The target is a leucine-rich repeat-containing N-terminal plant-type domain-containing protein from Pentapetalae.

Target sequence: MLKHRVLKNQNLQGSLPPDLSRFPYLQEIDLSRNYLNGTIPREWGATQMVNISMVGNRFTGPIPKEIGNISTLVNFTVEFNQFSGVLPPELGNLSRLEKLHLTSNKFTGPLPAAFEKLTALKDFRIGDNQFTGEIPNLIQNWTNLQKLVIQGSGLSGPIPPGIAVLEKMTDLRISDLQGNGTGAPFPPLANLTKLKILILRSCNIIGRIPDFVGEFTSLKTLDLSFNKLDGEIPDNFLGVKQAAYIYLTGNQLNGTVPDWIIKDGKSV

Starting minibinder: EKHYRYLTPEEAEAYYASGSSSSQRQLLAALSSGGSDDDEVYFARAPNGPVAFTQREFNQMSDDELDELL

Backbone model:
């Protein structure tokens, strides 16, 4: 009874077999860090897999819509491949999906509206792709989300205000949003008090740094660089002094840099 | 101990400008030194800046290290 097939870093080459009927109890397959190529077979949609990792291979083509049939799927990670095309809306059927990692591929098109149904998501990463359209409001439905990574995804702003409800967030990384309009205000993050990493780099954000940023006392990294932020650093900014890294460069801030930033050797 | 390096300021500028695939290809060519699959170079936006790593380094990363990096 084979439930787990861990083949990570085995120097494997060639394409994936479409017929997995010999492994009816397969729940986990880890093919990460190999030299596998070709496409994901649509026949894999008939499996009862829980965890699929294909990280760091040479896979191409689209994610087949039949992956949306794997109702047991919890973790789907395919970073560092050459997957392409639009994401199939059928992935929205994955009601147990907690981790969806698509970073460093060639995906295009918008995020599907059906992704509003992915309410079990805890960790969503789509950086370094060619997506189009705005960051969609539907992310407000992901109330279990802890990690969101949209760095260099191709998506445009504004950052949707519905992000305000995602109070479990510990790691929010958004950067390099497309577009060059007049900008949008700082997103309403006041209730995201568990943040450990806040990166809003090159997001075309205007206005002042809000006082609530000084209340993020769990931060390790704060990066607000390359926006259109103005005014002075908030009076209560000492509240983030525990952060090892603070990046504020490339803005229109005025006033003086607080001494504790310079004295503690943090980056500004 | 770490299986990656941070890009230099010049490399990072080219990487951030790589909304053009031409710029990213030029950076890859400059960083590549061999013809084996183990010499292939990858880029990622780590929390403290963009990083590069070879296929060999990638193969040696733990799952926790990779998860933190991405």
């Amino acid at each position: 009874m084979l439930k787990h097939r861990v083949l990570k870093n085995q120097n494997l080459q060639g394409s994936l077999p479409p017929d997995l009927s010999r492994f009816p109890y397969l729940q986990e397959i880890d093919l990460s860090r190999n030299y596998l190529n070709g496409t994901i077979p649509r026949e894999w949609g008939a499996t009862q897999m829980v965890n699929i990792s294909m990280v760091g291979n040479r896979f191409t083509g689209p994610i087949p819509k039949e992956i949306g049939n794997i109702s047991t799927l919890v973790n789907f990670t395919v970073e560092f491949n050459q997957f392409s095309g639009v994401l199939p809306p059928e992935l929205g059927n994955l009601s147990r999906l907690e981790k969806l990692h698509l970073t460093s591929n060639k995906f295009t098109g918008p995020l599907p509206a059906a992704f509003e149904k992915l309410t079990a998501l805890k960790d969503f990463r789509i950086g370094d792709n060619q997506f189009t359209g705005e960051i969609p409001n539907l992310i407000q439905n992901w109330t279990n989300l802890q990690k969101l990574v949209i760095q260099g995804s191709g998506l445009s702003g504004p950052i949707p205000p519905g992000i305000a409800v995602l109070e479990k967030m510990t790691d929010l990384r958004i950067s390099d949003l497309q577009g060059n309009g007049t900008g949008a205000p700082f997103p309403p993050l006041a209730n995201l008090t568990k943040l450990k990493i806040l990166i809003l780099r090159s997001c075309n954000i205007i206005g002042r740094i809000p006082d609530f940023v000084g209340e993020f006392t769990s931060l390790k990294t704060l990066d607000l660089s390359f926006n259109k932020l103005d005014g002075e650093i908030p009076d209560n900014f000492l509240g983030v002094k525990q952060a090892a890294y603070i990046y504020l460069t490339g803005n229109q801030l005025n006033g003086t840099v607080p001494d504790w930033i310079i004295k503690d050797g943090k980056s500004v | 101990e770490k299986h990656y390096r941070y890009l230099t300021p010049e490399e990072a500028e080219a990487y951030y400008a790589s909304g053009s695939s031409s710029s990213q290809r030029q950076l890859l060519a400059a960083l590549s030194s061999g013809g084996s699959d183990d010499d292939e170079v990858y880029f990622a936006r780590a929390p403290n800046g963009p990083v590069a790593f070879t296929q060999r380094e990638f193969n040696q990363m733990s799952d926790d290290e990779l998860d933190e990096l991405l």

Every structure and change in binding described here is a computational prediction, unconfirmed by measurement.

## Design 1

With Q55→E and F58→M in the binder's third helix, is the design better, worse or tied?

Prediction: Worse, so the starting design remains the parent sequence. E55 turns a hydrogen bond with target R58 into a salt bridge, but binder E40 loses its own, suggesting competition for that arginine. M58 still meets target G56 and F80 but lacks the ring's contact with R33 and V55.

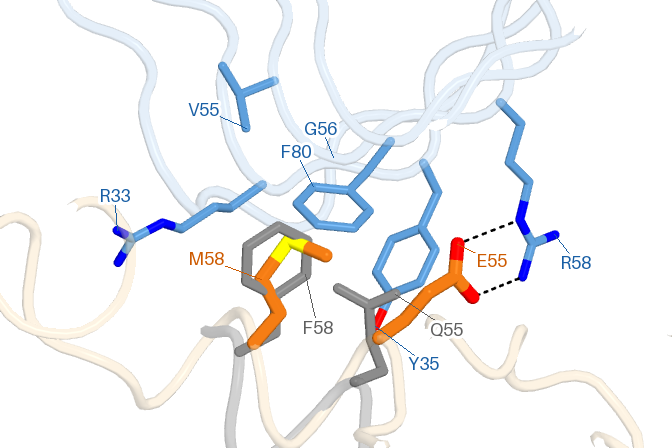
Q55→E and F58→M beside target R33, Y35, R58 and F80, with old side chains gray, new ones orange and target residues blue. Here and below, any dashes link polar atoms that lie close in one sampled model; a bond that most other predictions lack is treated as absent in the text.

## Design 2

Does pairing F58→M with Q24→R, in helix 2, make a stronger or weaker binder?

Prediction: Stronger, and both mutations carry forward. M58 again lies against target G56 and F80, and now its backbone hydrogen-bonds to R33. Position 24 has no lasting target contact before or after. Methionine is evidently acceptable at 58, which casts suspicion on E55 in design 1, though neither mutation here is isolated.

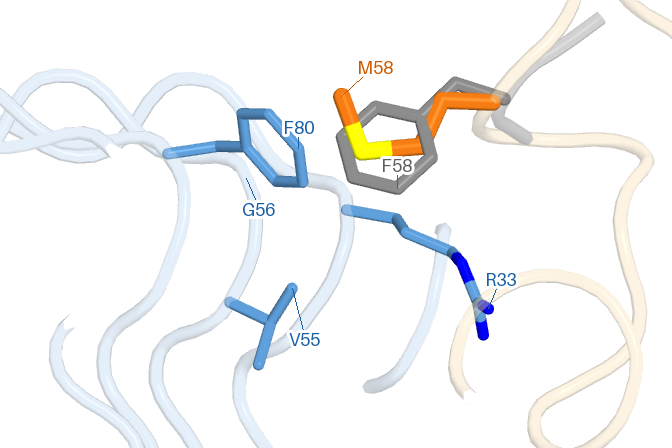
F58→M among target R33, V55, G56 and F80.

## Design 3

Would you keep or drop Y15→K in helix 1, D37→F in a loop and F53→D in strand 2?

Prediction: Drop them; modelled binding suffers greatly. In the parent sequence, Y15 hydrogen-bonds to target D128, D37 meets Y35 and R58, and F53 rests against F80. The variant cannot be placed reliably on the target, so its contacts are unknown. Putting a charge beside the F80 ring is one plausible cost.

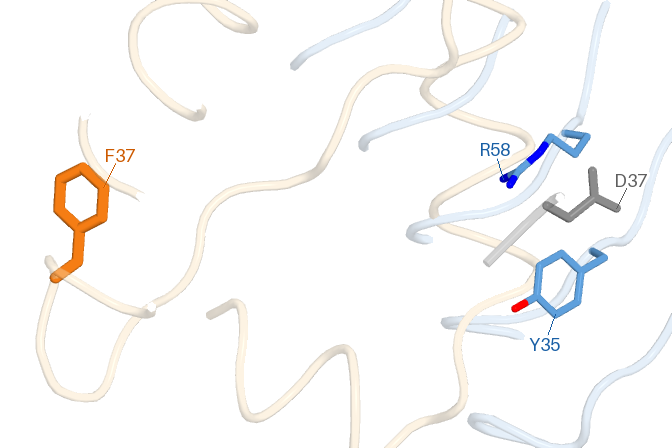
D37→F laid onto the earlier design's pose, near target Y35 and R58.

## Design 4

Do the loop mutations D37→P and N48→H favour or disfavour binding?

Prediction: They do neither, and the parent sequence stays. P37 preserves the contact with target Y35 and the backbone hydrogen bond to R58, so an acid seems unnecessary here. H48 keeps asparagine's contact with target Y245 and adds T221, without apparent benefit.

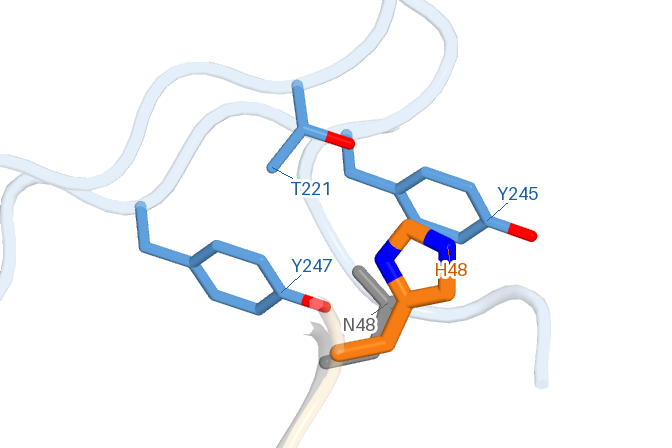
N48→H near target T221, Y245 and Y247.

## Design 5

Do Y15→K and Y16→D in helix 1, E40→Y in a loop and R45→K in strand 1 strengthen or weaken the complex?

Prediction: They weaken it and are discarded. Position 15 lets go of target D128, and 16 of D176 and R201. Y40 touches target R58 and hydrogen-bonds to Q82, but gives up the salt bridge to R58. K45 reaches target D128 and G152, yet loses arginine's salt bridges with D128 and D176. Arginine's broad charged tip may span those acids better, although any of these losses could matter.

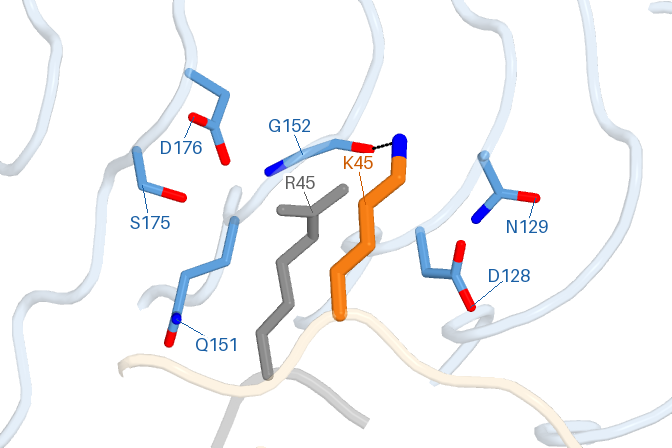
R45→K near target D128, Q151, G152 and D176.

## Design 6

What would you anticipate from R25→Q in helix 2, D37→P in the loop and Q55→R in helix 3?

Prediction: An improvement, giving a new parent sequence. R55 gives up glutamine's hydrogen bond to target R58, instead lying along R33 and Y35 and hydrogen-bonding to the backbone of N34 and G56. Arginine is well suited to reaching backbone carbonyls. P37 retains only target Y35, and position 25 stays clear of the target. Since P37 was part of an earlier tie, R55 is the likeliest contributor.

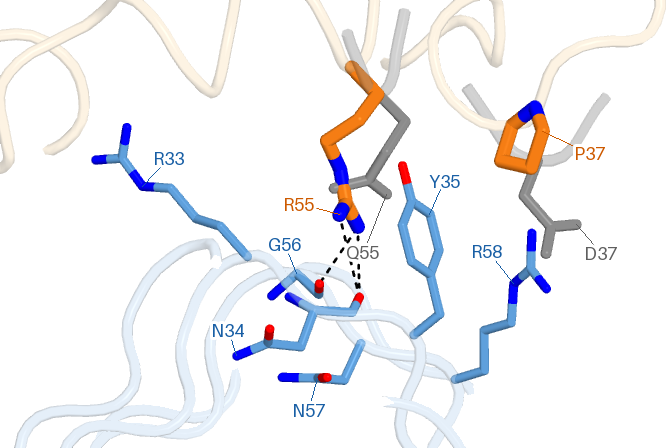
Q55→R and D37→P beside target R33, N34, Y35, G56 and R58.

## Design 7

Take Y16→D in helix 1, R55→L in helix 3, and D63→Q and L69→D in helix 4: better, worse or tied?

Prediction: Much worse, so none is kept. Y16 has no persistent contact in this parent, but D16 brings a negative charge near target D176. L55 touches target Y35, G56 and R58 but cannot make arginine's side-chain hydrogen bonds. Q63 reduces salt bridges with target K8 and R33 to hydrogen bonds, while D69 loses a faint contact with R173. Poorer charge matching probably contributes.

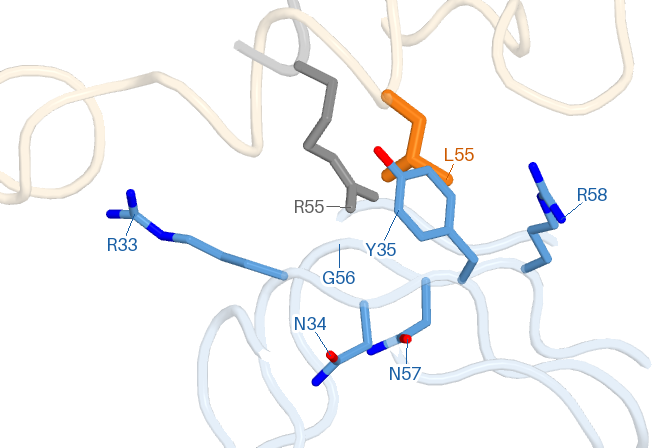
R55→L among target R33, N34, Y35, G56 and R58.

## Design 8

Is a binder with R45→S in strand 1 and P47→D in the following loop stronger or weaker?

Prediction: Much weaker, and the parent sequence stands. Short, neutral S45 loses the salt bridges to target D128 and D176 and only grazes Q151. P47 sits against target R173 and I197, whereas D47 hardly reaches either. Both ion pairing and nonpolar contact go, so the blame cannot be divided.

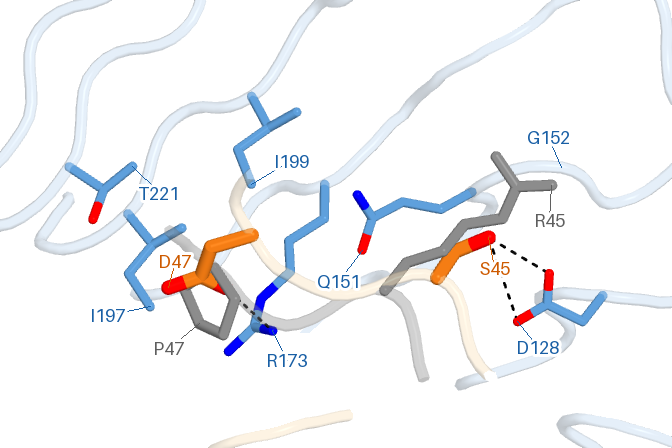
R45→S and P47→D near target D128, Q151, R173 and I197.

## Design 9

Would you keep the loop mutations D38→E and A46→S, together with F43→M in strand 1 and D64→E in helix 4?

Prediction: Keep them; computed binding improves, and all join the parent sequence. Their own contacts do not explain why. E38 loses a hydrogen bond to target Y35, M43 and S46 skim the surface like their predecessors, and position 64 stays out of contact. The effect may be indirect, as binder Y15 and R24 settle against target D128, and Y16 against R201.

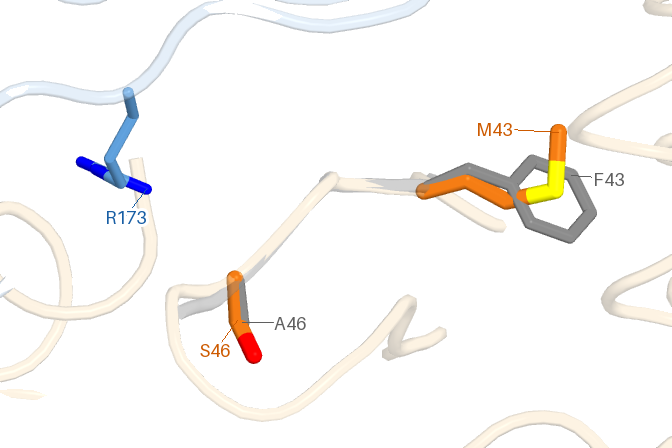
F43→M and A46→S, shown with target R173.

## Design 10

Do S22→D in helix 2 and the loop mutation N48→H favour binding or disfavour it?

Prediction: Neither, so they are left behind. Position 22 does not engage the target in either form. Like asparagine, H48 hydrogen-bonds to target T221 and touches Y245, and its backbone adds a bond to Y247. Elsewhere, binder R24 loses a salt bridge with target D128, possibly offsetting any gain.

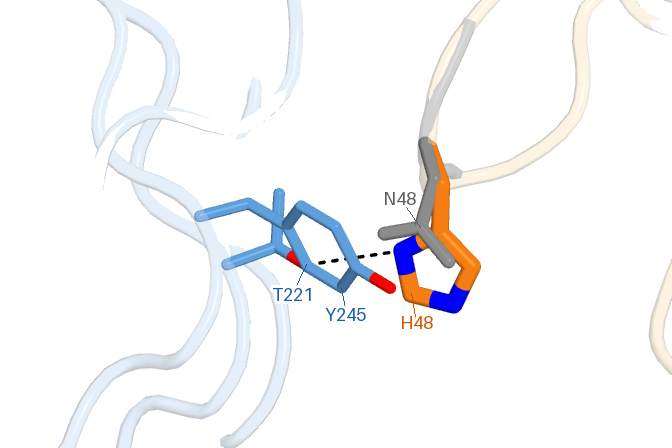
N48→H beside target T221 and Y245.

## Design 11

Is the complex strengthened or weakened by E40→G in the loop and N59→T in helix 3?

Prediction: Weakened, and the pair is dropped. Glycine removes the salt bridge to target R58 and may loosen the loop, consistent with binder P37 leaving target Y35. T59 still touches target N9 but lacks asparagine's hydrogen bond to it. Either loss could account for the decline.

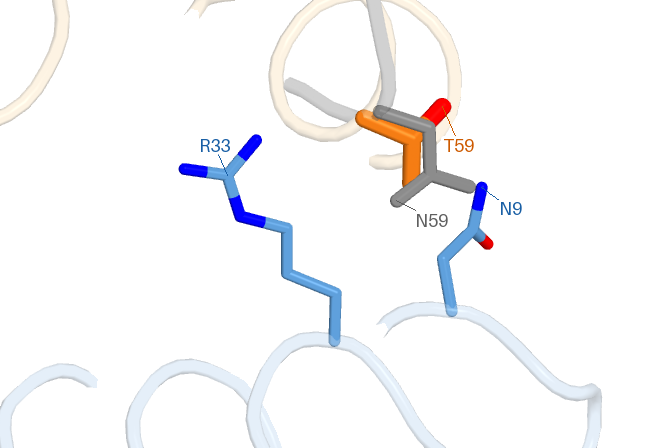
N59→T near target N9 and R33.

## Design 12

If you try D67→Y in helix 4 and L70→E at the C-terminus, what outcome do you expect?

Prediction: A decline, leaving the parent sequence unchanged. Y67 gains contact with target H101 and removes a like charge near D123, but sacrifices the salt bridge to R125. E70 loses leucine's contact with target F80 and puts an acid against E79. This patch appears to prefer the original acid and hydrophobic side chain.

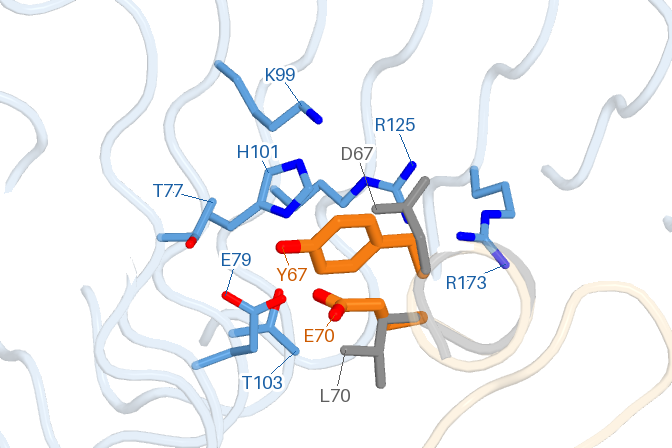
D67→Y and L70→E near target E79, H101, R125 and R173.

## Design 13

How would you rate the loop mutations N48→Q and S62→P: better, worse or tied?

Prediction: Tied, and neither is adopted. Q48 stays against target Y245, trading the hydrogen bond to T221 for one from its backbone to Y247. P62, like serine, only brushes target R33. Binder Y15 and Y16 lose contacts with target D128 and R201 at no evident net cost, so those may be secondary.

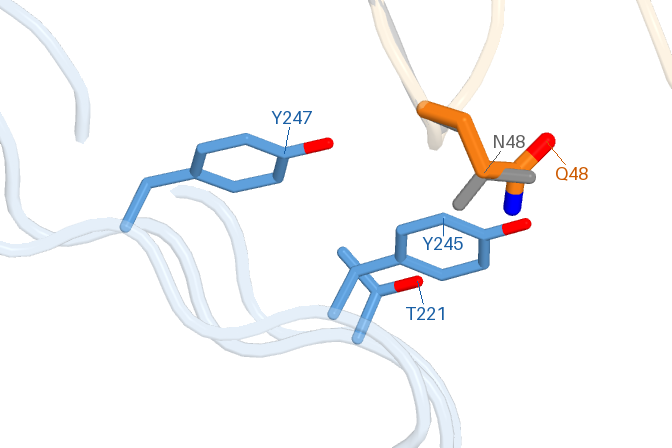
N48→Q near target T221, Y245 and Y247.

## Design 14

Do Y16→D in helix 1, Y42→I in strand 1 and the loop mutations E40→W and N48→Y give a stronger or weaker binder?

Prediction: A far weaker one, which is set aside. D16 leaves target R201 and again approaches the like-charged D176. W40 forfeits the salt bridge to target R58. I42 still meets target F80, and Y48 keeps Y245 but loses the hydrogen bond to T221. The charge changes are plausible culprits, as both echo earlier declines.

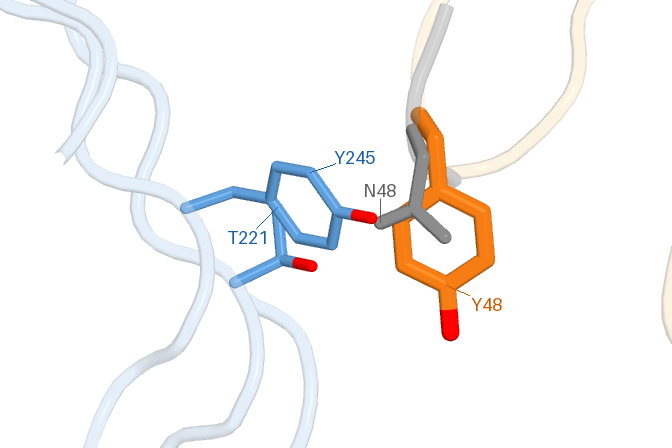
N48→Y beside target T221 and Y245.

## Design 15

Would you keep or drop L28→A in helix 2 and Y42→F in strand 1?

Prediction: Keep them; modelled binding improves. F42 lies against target F80 as tyrosine does, shedding a hydroxyl that makes no target hydrogen bond in the parent sequence. Position 28 has no stable target contact in either form. Binder S21, however, now hydrogen-bonds to the backbone of target N105 and to Q130, and touches K106. A smaller residue at 28 may let helix 2 shift, though the mutations are not tested apart.

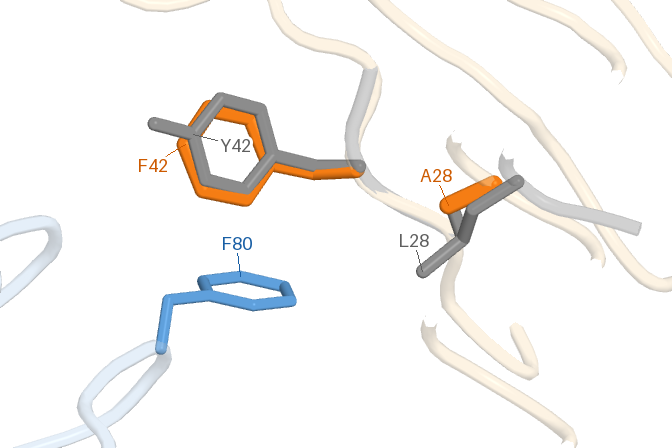
Y42→F and L28→A, shown with target F80.

## What does this target want?

Design 15 is the best overall, predicted to bind far better than the starting design. It carries Q24→R, R25→Q, L28→A, D37→P, D38→E, Y42→F, F43→M, A46→S, Q55→R, F58→M and D64→E.

Final sequence: EKHYRYLTPEEAEAYYASGSSSSRQQLAAALSSGGSPEDEVFMARSPNGPVAFTRREMNQMSDEELDELL

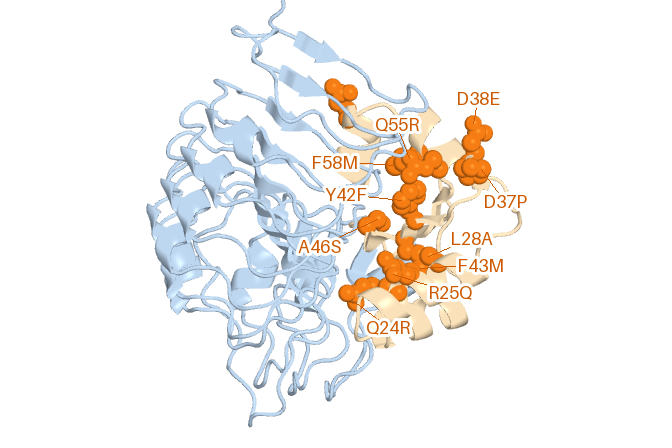
The whole final complex, with the target pale blue, the binder pale orange and side chains that differ from the start as orange spheres.

Because mutations always come in groups, each preference is an inference. The predictions favour matched charges: arginine at binder position 45 for target D128 and D176, and acids at 40 for R58, at 63 for K8 and R33, and at 67 for R125. Arginine also suits 55, where it reaches the target's backbone, and 24, where it comes to pair with D128.

They favour nonpolar side chains at binder positions 42, 53 and 70 around target F80, with proline at 47 against I197 and methionine at 58 against R33. Asparagine suits 59, opposite target N9, while 48 accepts asparagine, histidine or glutamine.

The changes to avoid are those that accompany predicted declines: acids at binder positions 16, 47, 53, 55 or 70, lysine at 15, and replacements that break the salt bridges at 40, 45, 63 or 67.